**A three-helix minibinder against an ArsR family transcriptional regulator: effects of successive substitutions**

The target was an ArsR family transcriptional regulator from Halomicrobium, possibly one domain of the full protein. The binder was an 82-residue minibinder built from three helices. Structures, and every verdict on whether a substitution strengthened, weakened or preserved binding, were computed, not measured.

Target sequence: MDGPDSDDTAWHVVAEHDDAAALIDTLLELDPEASFTKTELSDRADVPLKSLYLNGTLDAVTELGLLEKRERDGEEPLYSVDDDSDAFAAARSFGNVTRAAASTEP

Starting design: SEEEEEEEEEIVEEIIAELAESIKEGVKNGESAEDIIMRAYRKMLRLIRKKAKGKALSRRAMRRLRAFLFLSYYQLLLMAKQ

Backbone model:
């Protein structure tokens, strides 16, 4: 099985939900030294908290490698961008490429 | 209105289809992921202007287009790593 059902993967979730795209746009701007709760990510991305967990958006973005989830003793998890991941490198590079594309067009 | 939303969805789907073809051509020609996506992004901007007839696409529509390009870029980078 070489992935004919990949449409149900994290990739598919992100492609089908504009809330996932908003979260990704936000992650490109986050300080890699900072950590955030899911409520803080919801506020930063201007995405309903319900959307992050009901649509699987937060889980999908984490599975793609853009976020690292860190469990805490007796507290809710924290999330940070995983700046060593291939996904984060791709996100950073994508921002640079699209910024360059926008600059050279006008 | 529902009619305006359907029209926008059709525009977005048409743009995605054209971007997908541009990306396929770049892969066939052996272009780098960066060059492919830069060209696709510029094409996206032109198509929006042409198909939306000077109107701005909704925030939702723009997010879908950017998400498509990002996911395409990531897949191209993964292919390059083998």
């Amino acid at each position: 099985m070489d992935g004919p059902d990949s449409d149900d993967t994290a990739w598919h979730v992100v492609a089908e939900h504009d809330d996932a795209a908003a979260l990704i746009d936000t992650l490109l701007e986050l300080d890699p030294e900072a950590s955030f709760t899911k409520t803080e990510l919801s506020d930063r991305a201007d995405v309903p908290l319900k959307s992050l967990y009901l649509n699987g958006t937060l889980d999908a973005v984490t599975e793609l490698g853009l976020l690292e989830k860190r469990e805490r003793d007796g507290e809710e998890p924290l999330y940070s961008v995983d700046d060593d991941s291939d996904a984060f490198a791709a996100a950073r590079s994508f921002g640079n490429v699209t910024r360059a594309a926008a600059s050279t067009e006008p | 209105s529902e009619e305006e939303e359907e029209e926008e969805e059709e525009i977005v789907e048409e743009i995605i289809a054209e971007l997908a073809e541009s990306i396929k051509e770049g892969v066939k020609n052996g272009e780098s992921a960066e060059d492919i996506i830069m060209r696709a992004y510029r094409k996206m901007l032109r198509l929006i202007r042409k198909k939306a007839k000077g109107k701005a696409l909704s925030r939702r529509a723009m997010r879908r287009l950017r998400a498509f390009l990002f996911l395409s870029y990531y897949q191209l980078l993964l292919m390059a790593k083998q």

In its modelled complex, the starting design met the target through helices 2 and 3. On helix 3, Phe70 lay among target residues Ile24, Leu66, Ala90, Ala91 and Phe94, while Leu71 contacted target Trp11 and Val14. Tyr74 hydrogen-bonded to the backbone of target Leu64. Around these residues, binder Arg60, Arg66 and Lys81 formed salt bridges with target Asp18, Asp25 and Asp86. Helix 2 placed Glu34, Ile37, Met38, Tyr41 and Arg42 along the target segment from Phe94 to Thr104. Each mutant below was compared with the parent sequence, meaning the best design up to that point.

1. The first mutant carried the substitution Phe70 to Ala, on helix 3. It was predicted to impair binding severely, and the parent sequence was retained. Phe70 had touched target Ile24, Leu66, Ala90, Ala91 and Phe94; Ala70 could not be placed reliably in the model. The likely reason is size, since a methyl group cannot fill the space of an aromatic ring.

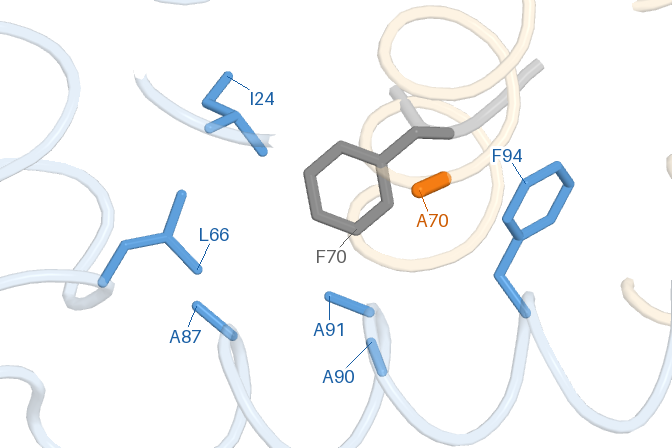
Phe70 to Ala, with the old side chain in gray, the new one in orange and target residues, including Ile24, Leu66 and Phe94, in blue. Throughout, dashed lines are the polar contacts of just the one model drawn; the discussion ignores those that don't recur across predictions.

2. In the next mutant, the substitution was Ile37 to Val, on helix 2. Predicted binding was essentially unchanged, and the parent sequence was kept. Ile37 had rested against target Phe94; Val37 kept that contact and added target Val97. Both side chains are branched and nonpolar, which probably explains the tolerance.

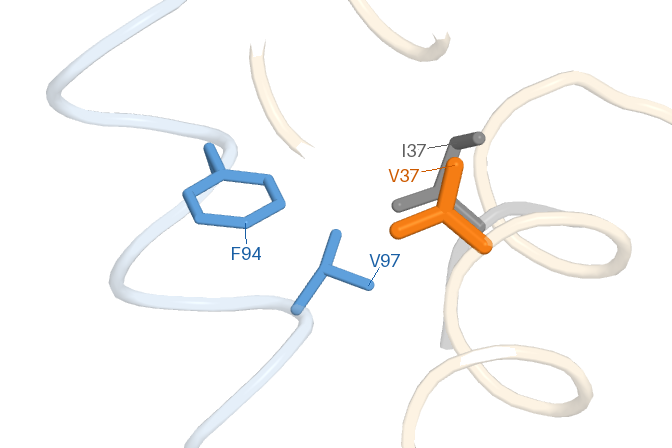
Ile37 to Val, with target residues Phe94 and Val97.

3. Tyr74 to Phe, on helix 3, was the substitution in this mutant. It left predicted binding about level, so the parent sequence stood. The hydrogen bond from Tyr74 to the backbone of target Leu64 disappeared, but contacts with target Asp86, Ala87 and Ala90 survived and one with Trp11 appeared. The retained aromatic ring may have compensated for the missing hydroxyl.

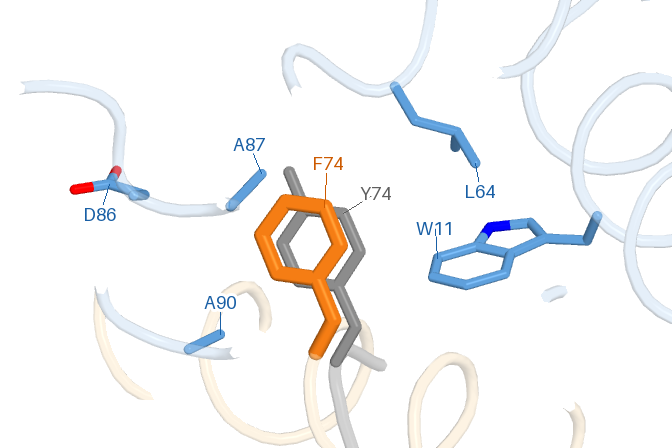
Tyr74 to Phe, with target residues Trp11, Leu64, Asp86, Ala87 and Ala90.

4. This mutant combined Glu13 to Gln, on helix 1, with Met38 to Ala, on helix 2. A predicted gain followed, and both substitutions passed into the parent sequence. Residue 13 had no lasting contact with the target in either form. Met38 had touched target Val97 and Ala101, which Ala38 only grazed, and the hydrogen bond between binder Arg42 and target Thr104 was lost. The contacts therefore do not explain the gain, nor can it be assigned to either substitution.

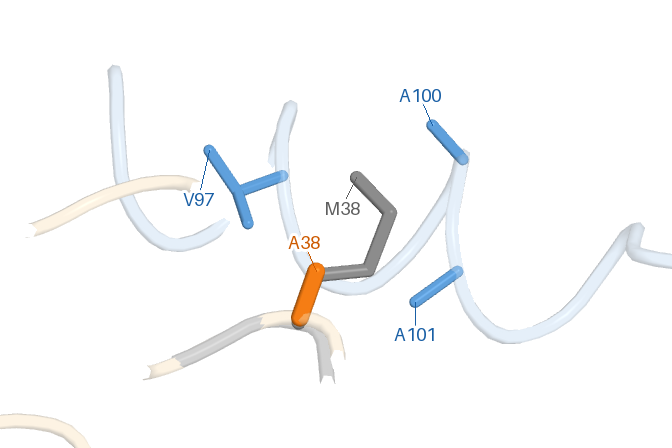
Met38 to Ala, with target residues Val97, Ala100 and Ala101.

5. Two neighbours on helix 3 were changed together here: Arg66 to Lys and Ala67 to Asp. The pair was predicted to impair binding severely and was not carried forward. In the parent sequence, Arg66 formed a salt bridge with target Asp25 and touched Phe94, while Ala67 lay against target Ala21. Neither replacement had a dependable modelled position. A charged Asp is probably ill suited to a place beside Ala21, although the two effects were not separated.

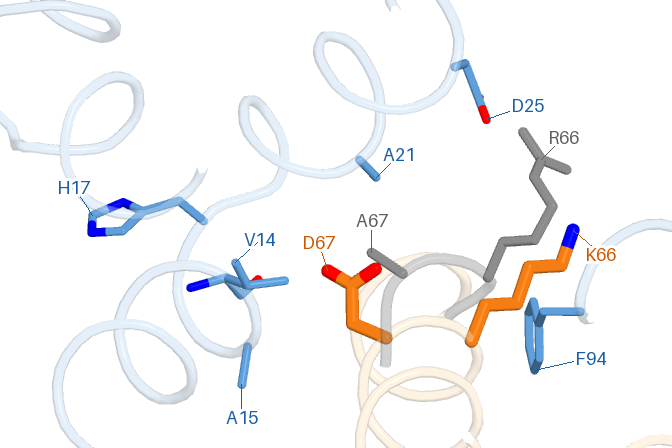
Arg66 to Lys and Ala67 to Asp, with target residues including Ala21, Asp25 and Phe94.

6. Leu71 to Ile and Tyr74 to Glu, both on helix 3, made up the next mutant. Predicted binding was reduced, and the parent sequence remained in place. Ile71 kept the contacts of Leu71 with target Trp11 and Val14 but lost Ile24. Glu74 touched target Trp11 and Ala87, without the former hydrogen bond to the Leu64 backbone or the contacts with Asp86 and Ala90. An acidic side chain near target Asp86 may be unfavourable, though this pair alone does not isolate the cause.

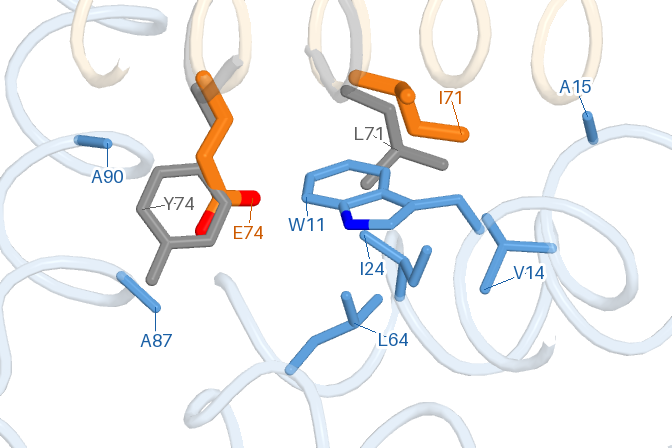
Leu71 to Ile and Tyr74 to Glu, with target residues including Trp11, Val14, Leu64 and Ala87.

7. The substitution Tyr74 to Glu was then modelled alone. The predicted loss was large, and the parent sequence was again retained. Of the Tyr74 contacts, only that with target Ala87 survived. Glu at this position was thus enough to impair predicted binding, whereas Phe had been tolerated, which suggests that the aromatic ring matters more than the hydroxyl. Why the double mutant fell less far is not evident from the contacts.

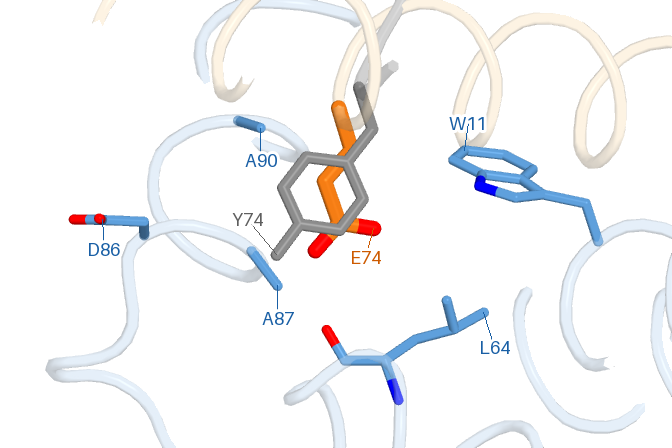
Tyr74 to Glu, with target residues Trp11, Leu64, Asp86, Ala87 and Ala90.

8. Arg64 to Lys, on helix 3, was the substitution in the following mutant. It was predicted to improve binding and was carried into the parent sequence. Arg64 had made only slight contact with target Ala15 and Ala21; Lys64 formed a salt bridge with target Asp18 and lay against Ala21. Nearby, binder Arg63 gained hydrogen bonds to target Thr26 and the backbone of Ala22, and binder Leu78 met target Asp86. Both side chains are positively charged, so the gain probably reflects the new pairing with Asp18, not charge alone.

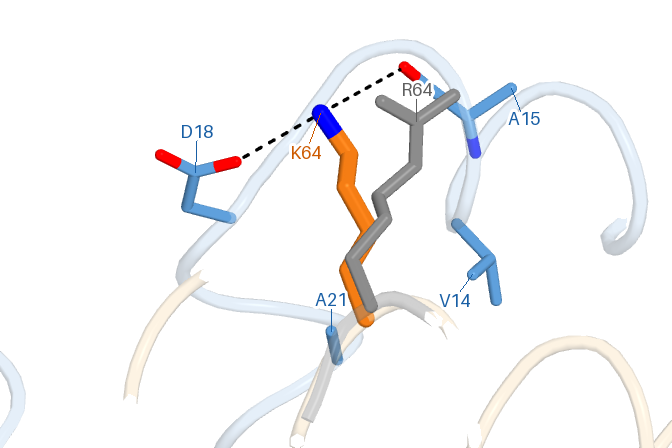
Arg64 to Lys, with target residues Val14, Ala15, Asp18 and Ala21.

9. This mutant joined Arg66 to Gln with Phe68 to Val, both on helix 3. Predicted binding was greatly reduced, and neither substitution was kept. The salt bridge from Arg66 to target Asp25 was replaced by a marginal contact between Gln66 and Phe94, while Val68 still touched target Trp11 as Phe68 had. Binder Arg63 also lost its hydrogen bonds to target Thr26 and the backbones of Ala22 and Ala45. New contacts from binder Gln13, Ser72 and Gln75 did not offset the loss. Neutral Gln cannot form a salt bridge, a plausible but unisolated cause.

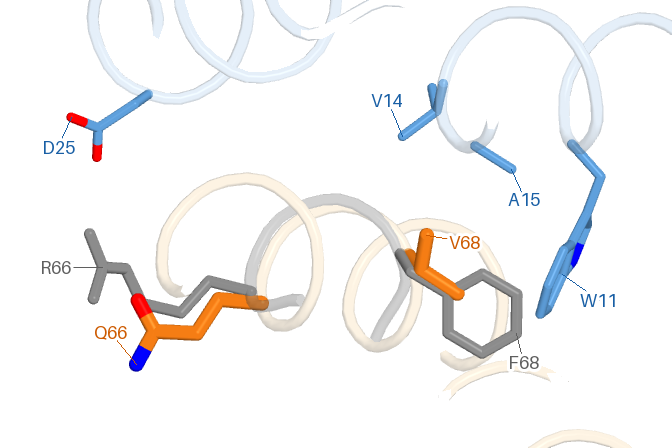
Arg66 to Gln and Phe68 to Val, with target residues Trp11, Val14, Ala15 and Asp25.

10. Ser72 to Asn, on helix 3, came next. The mutant was predicted to impair binding, and the parent sequence was unchanged. Neither Ser72 nor Asn72 held a lasting contact with the target. Elsewhere, binder Leu78 lost target Asp86, while Leu45 gained Ala102 and Lys64 gained further contact with Asp18. These mixed shifts do not explain the loss.

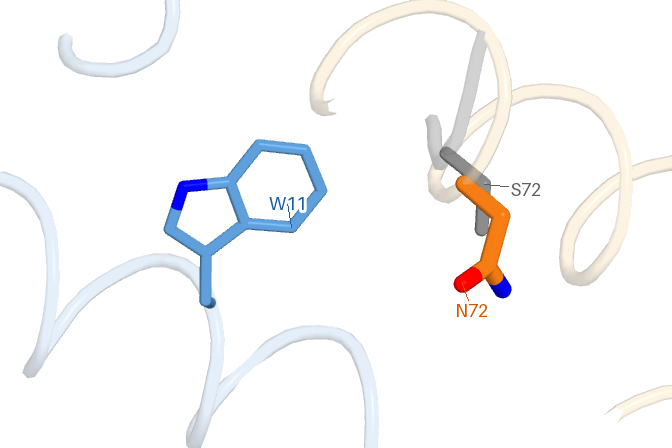
Ser72 to Asn, with target residue Trp11.

11. At the same position, Ser72 to Tyr was modelled. A large predicted loss resulted, and the substitution was dropped. Tyr72 made no lasting target contact either, but binder Arg63 lost its hydrogen bonds to target Thr26 and the Ala22 backbone, and Ala67 lost its contact with target Ile24. The bulk of Tyr may have disturbed these neighbours.

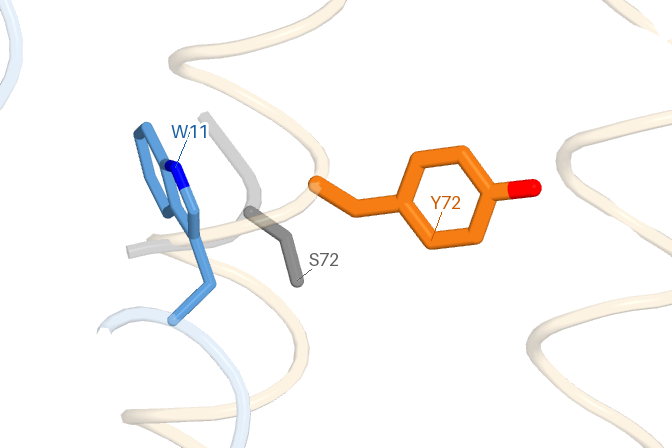
Ser72 to Tyr, with target residue Trp11.

12. The next mutant paired Tyr41 to Ser, on helix 2, with Ala67 to Asn, on helix 3. It was predicted to impair binding severely, leaving the parent sequence as before. Tyr41 had touched target Thr98 and Ala102, and Ala67 had touched target Ala21 and Ile24; neither new side chain could be positioned with confidence. Both replacements are polar, and Ser is much smaller than Tyr, so lost nonpolar contact is a likely factor. Their shares cannot be told apart.

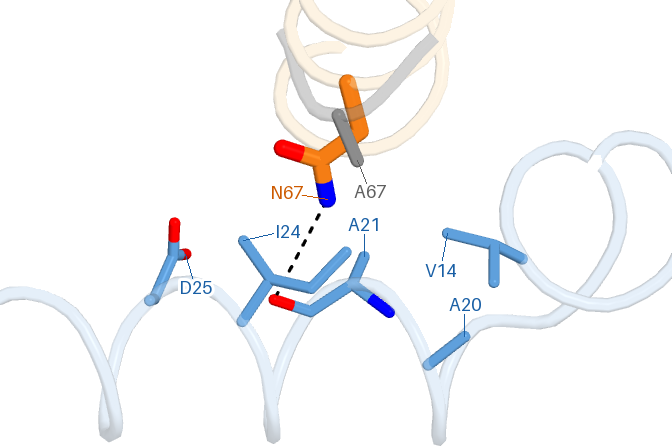
Ala67 to Asn, with target residues including Ala21, Ile24 and Asp25.

13. Lys81 to Tyr, near the end of helix 3, was the substitution here. Predicted binding was much reduced, and the parent sequence was retained. Lys81 had formed a salt bridge with target Asp86, whereas Tyr81 found no lasting contact. Binder Arg63 again lost its hydrogen bonds to Thr26 and the Ala22 backbone, and Leu78 lost Asp86. The absence of a positive charge opposite Asp86 offers a simple explanation.

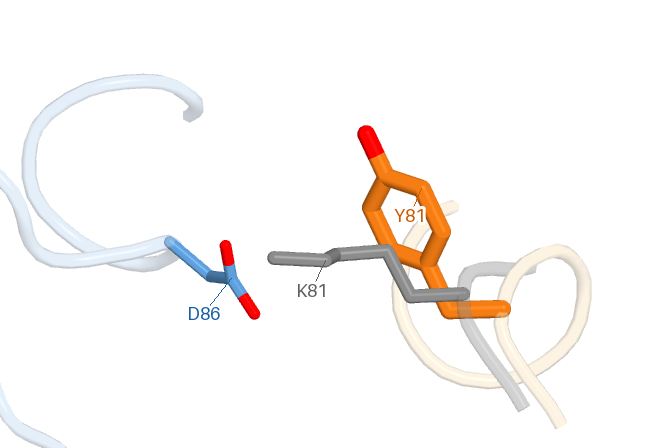
Lys81 to Tyr, with target residue Asp86.

14. In this mutant, Ala38 to Met, on helix 2, accompanied Leu71 to Phe, on helix 3. The predicted loss was large, and both substitutions were set aside. Met38 touched target Ala101 more firmly, and the hydrogen bond between binder Arg42 and target Thr104 returned. Phe71 reached target Trp11, Val14, Ile24 and Leu64 but gave up Ala10. Meanwhile, the Arg63 hydrogen bonds to Thr26 and the Ala22 backbone vanished, as did contact between Tyr74 and target Leu66. The larger ring of Phe71 may have displaced its neighbours, but the pair leaves this unresolved.

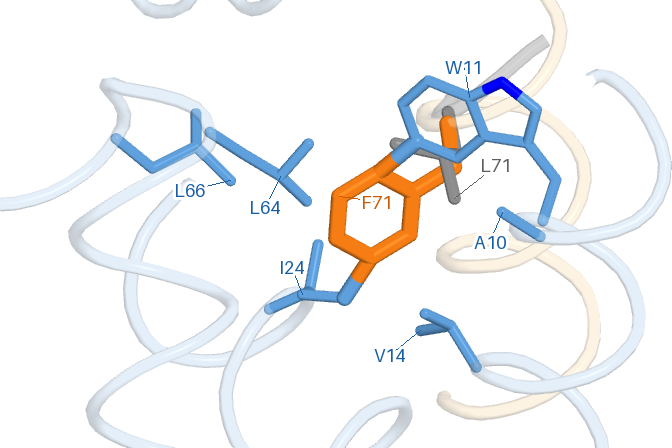
Leu71 to Phe, with target residues including Ala10, Trp11, Ile24 and Leu64.

15. Arg49 to Met, on helix 2, and Ser72 to Leu, on helix 3, were substituted together. The mutant was predicted to impair binding severely, and the parent sequence was kept. Residue 49 had no lasting target contact in either form, and Leu72 only brushed target Trp11. Arg63 once more lost its hydrogen bonds to Thr26 and the Ala22 backbone, though it gained contact with Ala21, which Lys64 gave up. The contacts do not show which substitution was responsible.

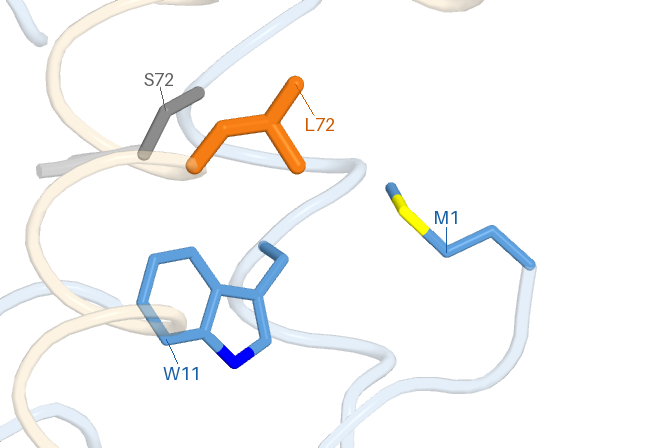
Ser72 to Leu, with target residues Met1 and Trp11.

16. Ile16 to Leu, on helix 1, and Leu69 to Gln, on helix 3, formed the next pair. Binding was predicted to improve, and both entered the parent sequence. Ile16 had made no lasting contact, whereas Leu16 met target Trp11; Gln69 kept the contact of Leu69 with target Phe94. Binder Leu45 also gained target Ala102. Added nonpolar contact at Trp11 may have contributed, but the pair was never separated.

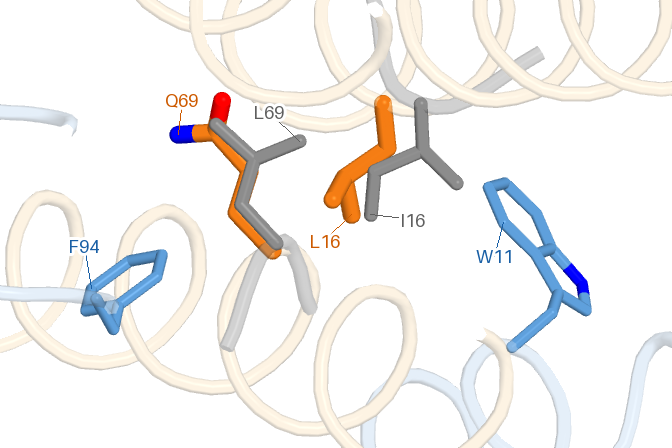
Ile16 to Leu and Leu69 to Gln, with target residues Trp11 and Phe94.

17. This mutant carried Gln75 to Leu, on helix 3. A predicted gain was obtained, and the substitution was adopted. Gln75 and Leu75 both touched target Thr9, so the listed contacts do not account for the improvement. The lower polarity of Leu may suit the site better.

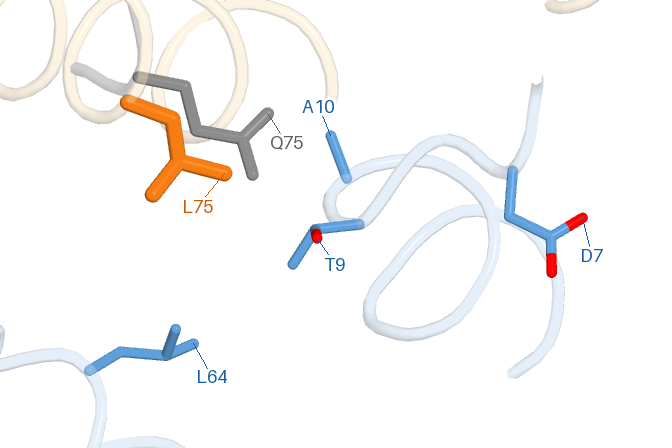
Gln75 to Leu, with target residues Asp7, Thr9, Ala10 and Leu64.

The overall best design was this last mutant, which combined Gln13, Leu16, Ala38, Lys64, Gln69 and Leu75. Its predicted binding was far better than that of the starting design, and its interface was modelled with confidence.

Final design: SEEEEEEEEEIVQEILAELAESIKEGVKNGESAEDIIARAYRKMLRLIRKKAKGKALSRRAMRKLRAFQFLSYYLLLLMAKQ

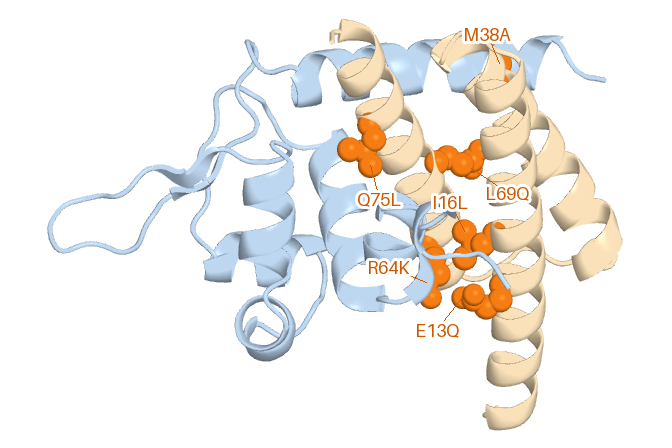
The whole final complex, with the target in pale blue, the binder in pale orange and the side chains that differ from the starting design as orange spheres.

**What this target wants from a binder**

The predictions favoured a nonpolar core on helix 3 bordered by positive charges. At position 70, a large aromatic side chain was favoured among target Ile24, Leu66, Ala90, Ala91 and Phe94; Ala failed there. Position 74 also called for an aromatic residue: Phe matched Tyr, but Glu alone was damaging. Ala67 seemed to need to stay small and nonpolar, since Asp and Asn both accompanied large losses, though each came with another substitution. Leu71 was likewise best left alone, with the same reservation about Ile and Phe.

Basic residues were favoured opposite the target's acidic ones: Lys64 facing Asp18, Arg66 facing Asp25 and Lys81 facing Asp86. Lys was preferred to Arg at position 64. At position 66, Lys and Gln were each modelled only in losing pairs, so the preference for Arg is provisional. Arg63 was never substituted, but its hydrogen bonds to Thr26 and the Ala22 backbone were missing from several weaker mutants and are worth preserving.

Helix 2 was more permissive at position 37, where Ile and Val were equivalent. Tyr41 should be kept until its loss is modelled alone. Ala38 and the pair Leu16 and Gln69 belonged to improved designs, but their separate effects are unknown. Leu75 was favoured over Gln on its own.

The predictions advise against acidic side chains at position 74, loss of the positive charge at position 81, and replacement of Ser72. Asn and Tyr each impaired predicted binding at position 72, and Leu did so alongside a second substitution, even though Ser72 itself made little contact. A residue near the interface can therefore matter without touching the target, and added contacts do not guarantee a predicted gain.